# Side-chain swaps in a minibinder for a winged helix-turn-helix domain

The starting design is a 75-residue helical minibinder that lays its first and third helices against a winged helix-turn-helix domain-containing protein from Actinomadura madurae.

Target sequence, possibly one domain of the protein: MDLTPTEYALLRYLMLNAGRVVTKEEILREVWKYAFSGETTVVETYVGYLRRKLDPLGTPLIVTRRGRGYQLRATE

Starting design: MKKLSAEEESRIRAEYFDYQVEEIEKYKEKGGISKEELKKAFKAKIEEFHKKYGLSKRELRLLYLFKKIMLASVQ

Backbone model:
Amino acid sequence: MDLTPTEYALLRYLMLNAGRVVTKEEILREVWKYAFSGETTVVETYVGYLRRKLDPLGTPLIVTRRGRGYQLRATE
Amino acid sequence: MKKLSAEEESRIRAEYFDYQVEEIEKYKEKGGISKEELKKAFKAKIEEFHKKYGLSKRELRLLYLFKKIMLASVQ
């Protein structure tokens, strides 16, 4: 499994904030540096890429908190 | 005793993650380190960071999670 630079940046942000729900806006700001304006699905797309690559670990590590954002589980 | 601030913990996580990326690049190089050497390096660095920073059990567990995730990333 190889991660692209953007996937590494997203994973890094989630891992540094492990256990905390991070919002879509925070992710756009920190990973894409507000390179996108208006409505976009780029965060959802890249979270999907990461989930697919992490699924072999068994337990879902990236959780969607609908209406709030995303969370990397700090514990199993 | 041994109080790391949230900022310090975040910096330590970032430092460890960046170390993992560097070692993964060595693993990917032709004639580079083996996957077993990569696993050993990840574990040894966690032990080094624990000695250097005095990590809580929670932070120590988190770095072992980083090891699990990042080793899976290079299958």

On binder helix 1, Arg13 and Ala14 meet target Leu16, and Phe17 lies against target Tyr8, Leu11, Arg12 and Met15. Binder Asp18 and Lys28 form salt bridges with target Arg12 and Asp2, respectively. Helix 3 covers a largely hydrophobic surface that includes target Leu3, Met15, Leu54, Leu57 and Leu61.

However plausible they seem, all the structures and binding effects here are computed, not measured. Each variant is built on, and compared with, the best design so far, called the parent sequence.

## V21P/L62I/L65F

Binder Val21 rests on target Tyr8, Leu62 on target Ala18, and Leu65 on target Leu61. Is V21P/L62I/L65F tolerated without loss of affinity?

No, predicted affinity falls sharply, and the binder cannot be placed reliably. Proline may disrupt helix 1, since it cannot donate a backbone hydrogen bond, but the other swaps could share the blame.

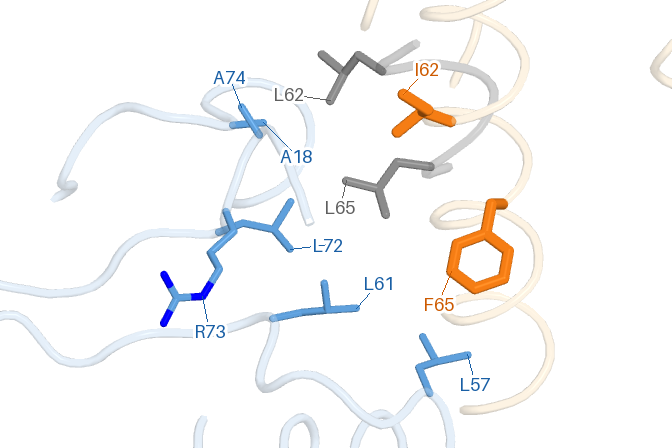
L62I and L65F, laid onto the parent's pose near target Ala18 and Leu61, with old side chains gray, new ones orange and target residues blue. The close-ups each come from a single predicted structure, whose polar contacts are dashed; a bond that most other predictions lack is treated as absent in the text.

## D18G/K68Y/V74A

Binder Asp18 pairs with target Arg12, Lys68 lies against target Leu57, and Val74 grazes target Met1. How does binding shift, if at all, with D18G/K68Y/V74A?

It shifts far downward in the prediction, leaving no dependable binding arrangement. Glycine gives up the salt bridge and tends to loosen helices, a possible cause that this variant does not isolate.

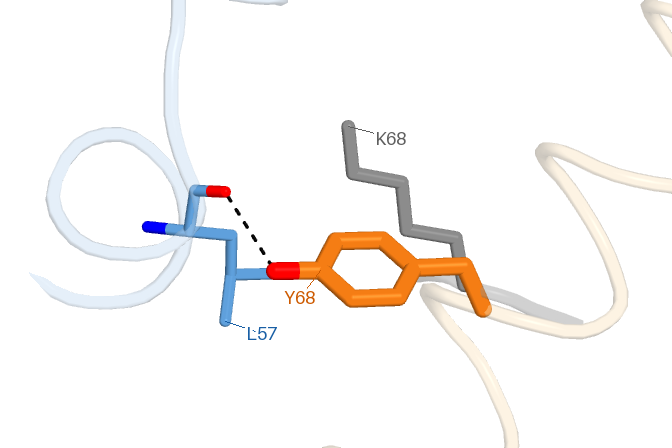
K68Y beside target Leu57.

## A14S

Ala14, on binder helix 1, touches target Leu16. Does the A14S variant gain or lose affinity?

Neither; predicted affinity is about conserved, and the swap is not kept. Serine still meets target Leu16, and binder Met70 picks up target Met15. Serine is probably small enough to fit the same space.

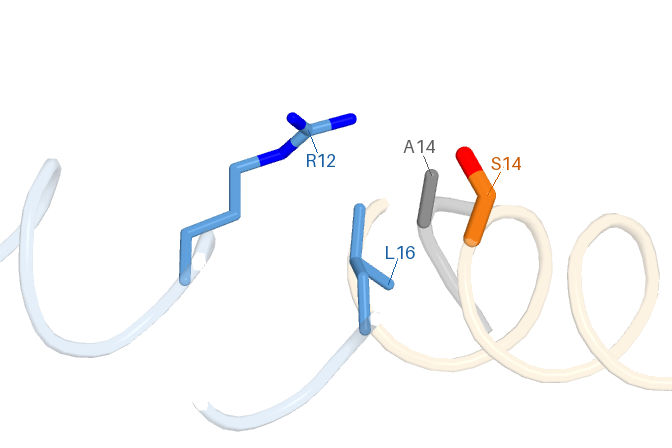
A14S with target Arg12 and Leu16.

## I24R/L62P/L65K

Binder Ile24 brushes target Tyr8, while Leu62 and Leu65 cover target Ala18 and Leu61. Say we introduce I24R/L62P/L65K: gain, loss, or no real change in binding?

A large predicted loss, with no trustworthy placement on the target. A proline in helix 3 and new charges beside nonpolar surface could each do harm.

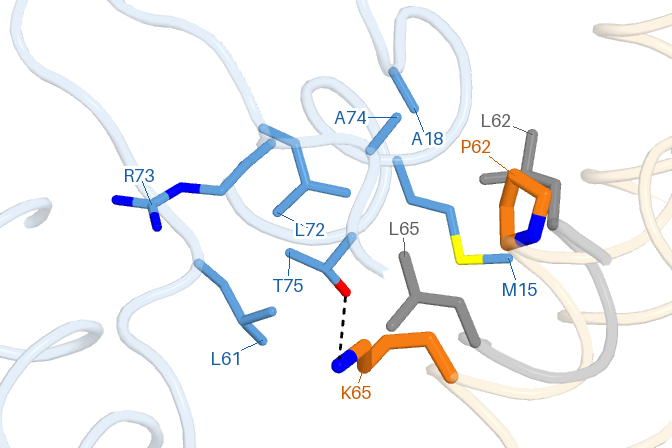
L62P and L65K near target Met15, Ala18 and Leu61.

## D18Y/K68L/A72L

Binder Asp18 bridges to target Arg12, and both Lys68 and Ala72 contact target Leu57. Can the binder take D18Y/K68L/A72L without losing affinity?

No, computed affinity drops steeply, and the binder's position becomes uncertain. Tyrosine cannot replace the charge pair, and leucine may crowd the space alanine fills, though neither effect is tested alone.

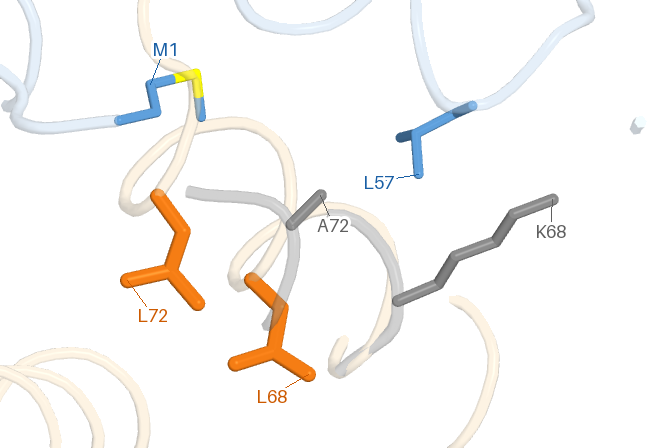
K68L and A72L, laid onto the parent's pose, with target Met1 and Leu57.

## L65I

Leu65, on binder helix 3, leans on target Leu61. Which way, if any, does binding move with L65I?

Predicted binding hardly moves, so the parent sequence stays. Isoleucine keeps that contact, and binder Arg13 gains a hydrogen bond to the backbone of target Ala18. An aliphatic side chain of equal size seems to serve equally well.

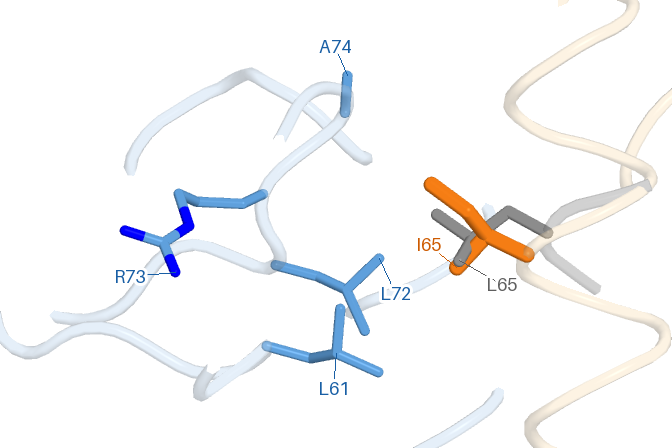
L65I near target Leu61, Leu72, Arg73 and Ala74.

## D18S/I24A/I69M

Binder Asp18 pairs with target Arg12, Ile24 skims target Tyr8, and Ile69 nestles among target Leu11, Leu54 and Leu61. Does D18S/I24A/I69M gain or lose affinity?

It loses a great deal in the prediction, and no reliable complex emerges. The missing salt bridge may matter, as may putting flexible methionine where compact isoleucine fits among leucines.

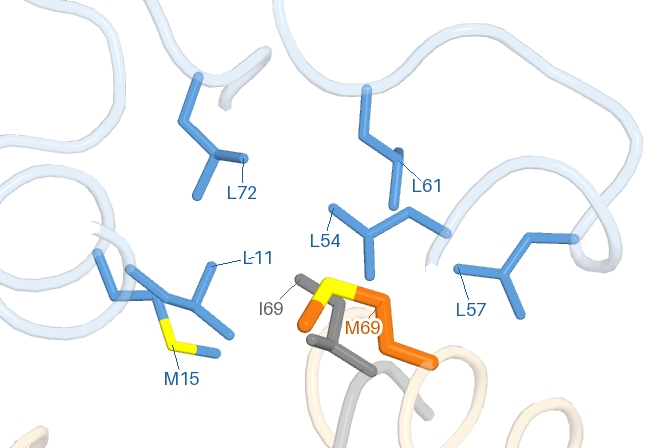
I69M among target Leu11, Met15, Leu54 and Leu61.

## S73I

Ser73, near the end of binder helix 3, touches target Leu3. Suppose we make S73I: gain, loss, or no real change?

A predicted gain, and this variant becomes the parent sequence. Isoleucine keeps target Leu3 and also reaches target Leu54. A larger, nonpolar side chain probably covers these leucines better than a small hydroxyl-bearing one can.

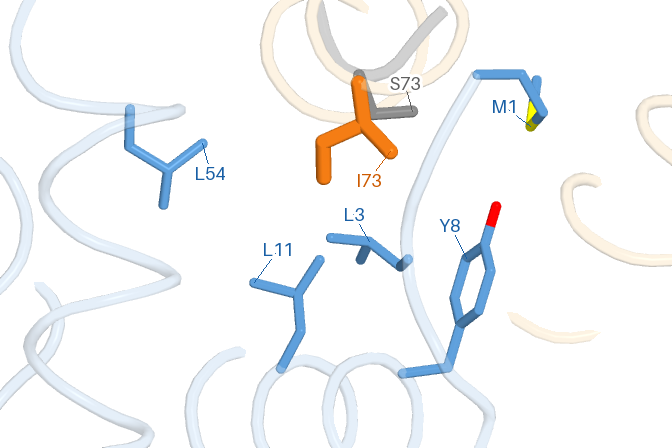
S73I with target Leu3, Tyr8, Leu11 and Leu54.

## M1S

The binder's own Met1 sits in a terminal loop and makes no lasting contact with the target. Is M1S tolerated without loss of affinity?

Yes, and predicted affinity even improves, so M1S joins S73I in the parent sequence. Serine makes no lasting contact either, so the contacts do not explain the gain.

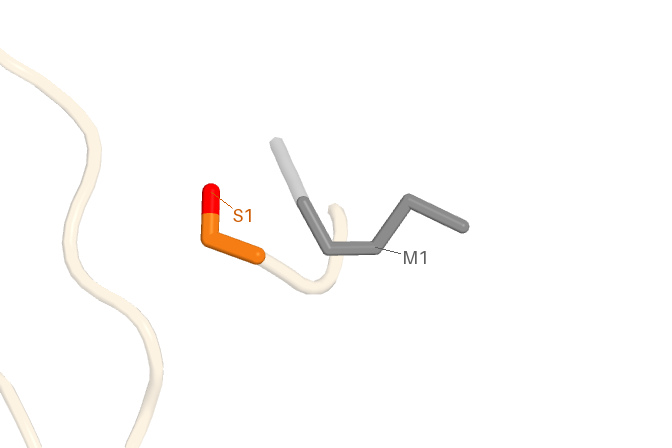
M1S, with no target residue near enough to draw.

## S10I/K68R/M70L

Binder Ser10 only grazes target Leu16, while Lys68 rests on target Leu57 and Met70 on target Tyr8. How does binding shift, if at all, with S10I/K68R/M70L?

It shifts upward in the prediction, and all three swaps are carried forward. Ile10 settles against target Leu16, Arg68 hydrogen-bonds to the backbone of target Glu76, and Leu70 contacts target Met15. Better hydrophobic coverage of target Met15 and Leu16 is a plausible reason, but no single swap can take the credit.

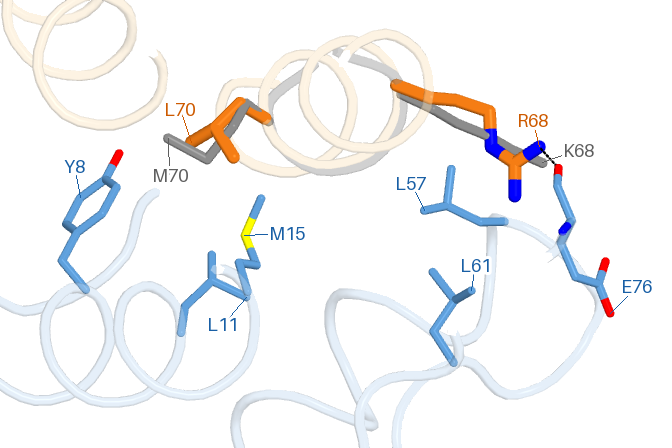
K68R and M70L with target Tyr8, Met15, Leu57 and Glu76.

## I24L/F66I/Q75L

Binder Phe66 lies on target Met15, while Ile24 and Gln75 lightly touch target Tyr8 and Met1, respectively. Does I24L/F66I/Q75L gain or lose affinity against the new parent sequence?

It loses predicted affinity. Leu24 still grazes target Tyr8 and Ile66 still meets target Met15, but Leu75 has no stable partner. Binder Leu65, Ile69 and Leu70 lose target Leu61, Leu11 and Met15, respectively, suggesting that helix 3 sits less snugly.

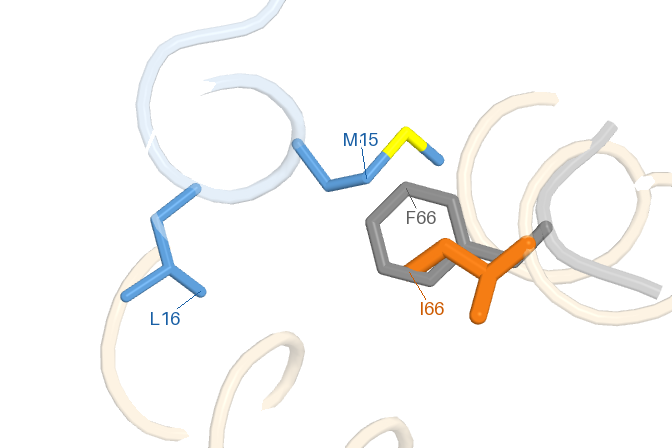
F66I, within the triple swap, beside target Met15 and Leu16.

## F66I

The parent sequence still has Phe66 against target Met15. Say we make F66I alone: gain, loss, or no real change?

A predicted loss. Ile66 keeps that contact, but binder Leu62, Leu65 and Leu70 let go of target Ala18, Leu61 and Met15, respectively. The broad aromatic ring seems to help seat its neighbors, and removing it could account for the previous result too.

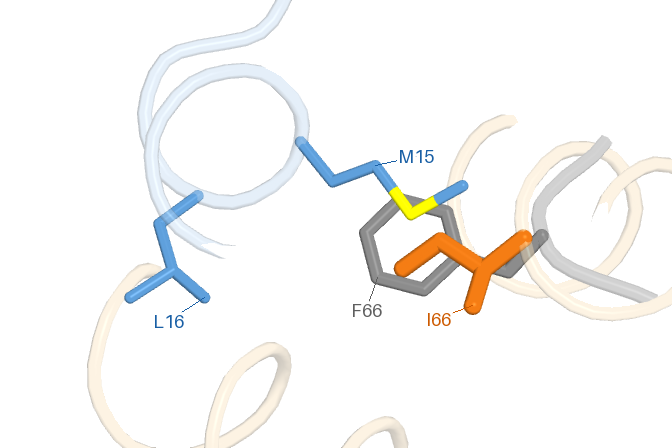
F66I alone, beside target Met15 and Leu16.

## K28A

Lys28, late in binder helix 1, lies against target Asp2 and forms a salt bridge with it. Is K28A tolerated with affinity intact?

No, modelled affinity falls a long way, and the binder has no convincing placement. Alanine has neither lysine's reach nor its charge, so this pairing probably anchors one end of the helix.

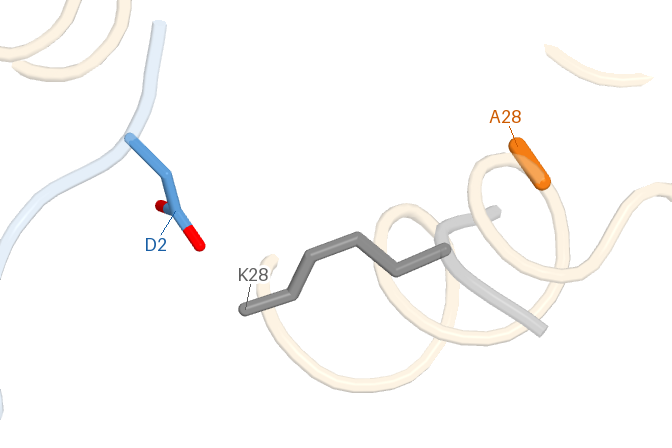
K28A, laid onto the parent's pose, opposite target Asp2.

## F42M/L65F/F66L

Phe42, on binder helix 2, has no regular target partner; Leu65 touches target Leu61, and Phe66 target Met15. Where does binding go, if anywhere, with F42M/L65F/F66L?

Predicted binding goes down. Met42 remains unengaged, Leu66 keeps target Met15, and Phe65 spreads across target Leu61, Arg73, Ala74 and Thr75. Yet binder Ile69 loses target Leu11 and Met15, so added contact at the edge apparently fails to repay looser packing at the center.

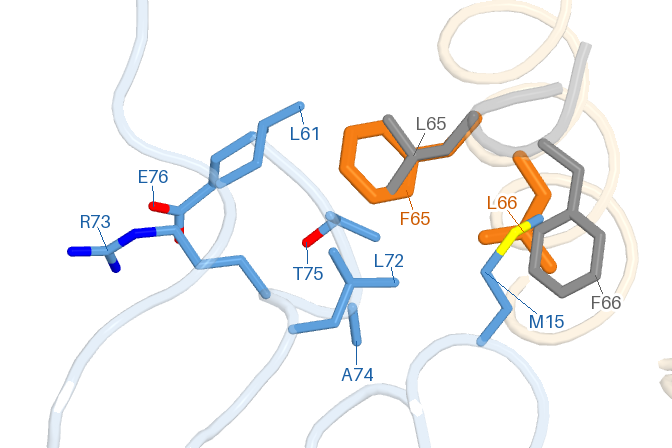
L65F and F66L with target Met15, Leu61, Arg73, Ala74 and Thr75.

## R11A/K57R/L65F

Binder Arg11 and Lys57 have no persistent target contacts, whereas Leu65 meets target Leu61. Does R11A/K57R/L65F gain or lose affinity?

It is predicted to lose affinity. Ala11 and Arg57 stay unengaged, Phe65 touches target Leu61 and Leu72, and binder Ile69 again loses target Leu11. The bulky ring may prop helix 3 away from the target, although L65F is never tried alone.

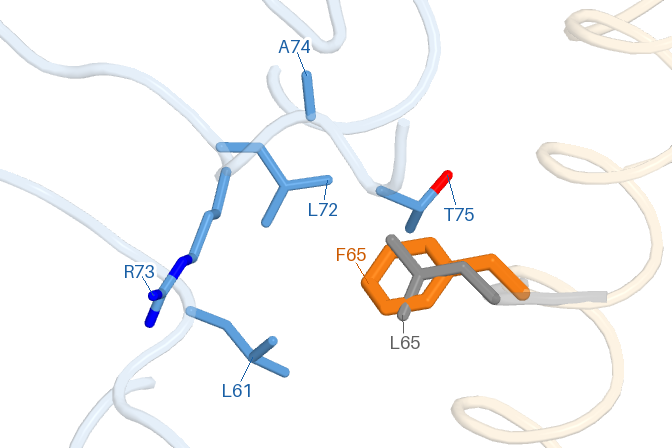
L65F near target Leu61 and Leu72 through Thr75.

## K30P

Lys30 lies in the loop after binder helix 1, without a steady hold on the target. If we engineer in K30P, is it gain, loss, or no real change?

No real change is predicted, and the parent sequence stands. Pro30 does not engage the target either, and a loop probably accommodates proline more easily than a helix does.

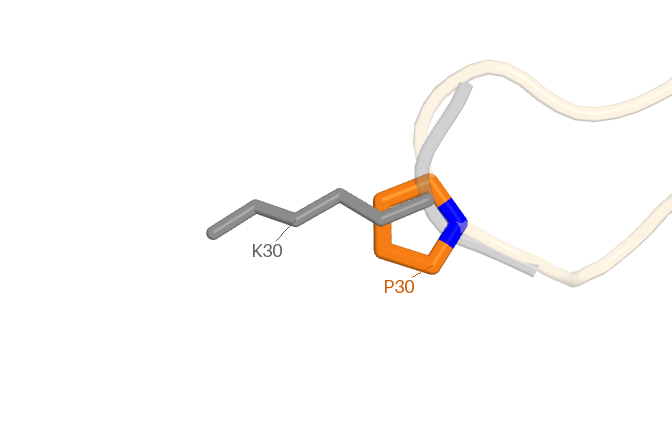
K30P, with no target residue close enough to show.

## R68E

Binder Arg68 hydrogen-bonds to the backbone of target Glu76. Is the charge reversal R68E tolerated without loss of affinity?

Yes, with predicted affinity about unchanged, though arginine stays in the parent sequence. Glu68 gives up the hydrogen bond and merely brushes target Leu57. That bond therefore seems to add little, hinting that the earlier gain owes more to S10I, M70L or both.

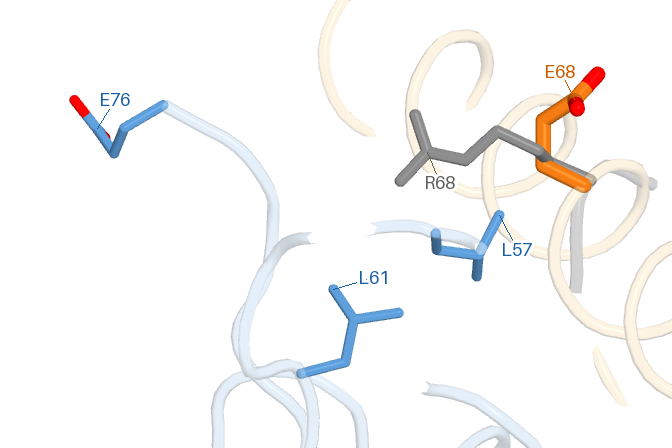
R68E with target Leu57, Leu61 and Glu76.

## K26E

Lys26 is on binder helix 1 but makes no consistent target contact. How does binding shift, if at all, with K26E?

It doesn't shift appreciably in the prediction, and the swap is left behind. Glu26 also finds no partner, so charge probably matters little here, unlike at nearby binder Lys28.

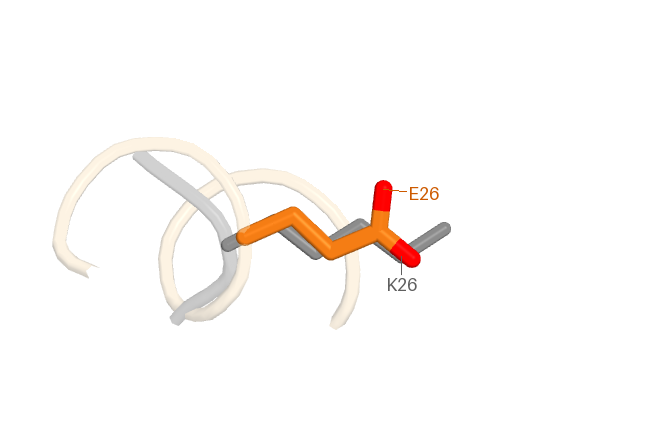
K26E, with no target residue within drawing distance.

## F17R

Phe17, on binder helix 1, lies against target Leu11, Arg12 and Met15. Does the F17R variant gain or lose affinity?

It loses heavily in the prediction. Arg17 retains only target Arg12, and binder Ala14, Val21 and Ile69 lose target Leu16, Tyr8 and Leu11, respectively, although Ile73 picks up target Met1. A positive charge is probably ill suited to a hydrophobic patch beside another arginine.

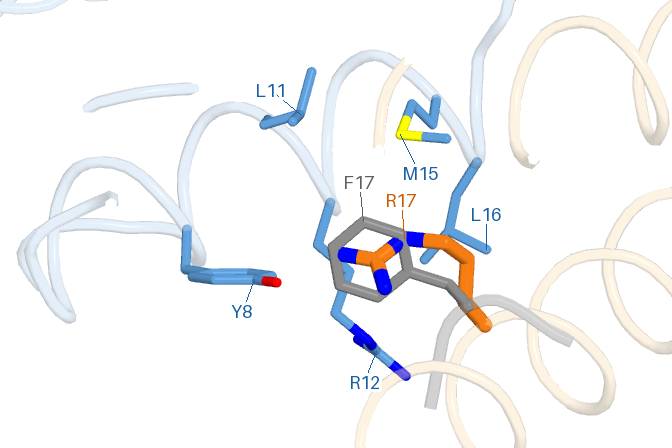
F17R among target Tyr8, Leu11, Arg12, Met15 and Leu16.

## The final design: M1S/S10I/K68R/M70L/S73I

The best design overall carries these five swaps and is predicted to bind far better than the start, with a confidently modelled interface.

Final sequence: SKKLSAEEEIRIRAEYFDYQVEEIEKYKEKGGISKEELKKAFKAKIEEFHKKYGLSKRELRLLYLFKRILLAIVQ

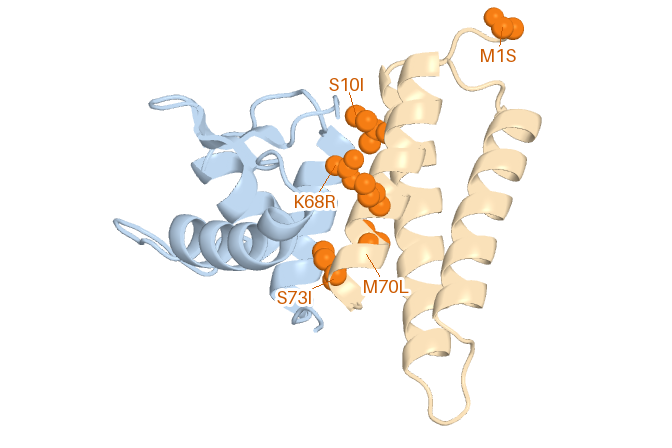
The whole final complex, with the target pale blue, the binder pale orange and side chains that differ from the start as orange spheres.

What, then, does this target want from a binder? The predictions favor close hydrophobic coverage of its leucines and Met15. On the binder, that means aromatic rings at Phe17 and Phe66, isoleucine at 73 reaching target Leu3 and Leu54, and leucine or isoleucine at 65. Binder Ile10, Leu62, Ile69 and Leu70 fill out this surface, though their separate contributions are untested.

Among the binder's charges, the predictions most clearly favor Lys28 opposite target Asp2. Asp18 opposite target Arg12 also looks worth keeping, although it is only ever replaced alongside other swaps. Binder positions 26, 30 and 68 are more forgiving, and 14 accepts serine.

The predictions argue against putting a positive charge at binder position 17, trading the ring at 66 for an aliphatic side chain, or trimming Lys28. More tentatively, they disfavor a bulky ring at 65 and proline within either contacting helix.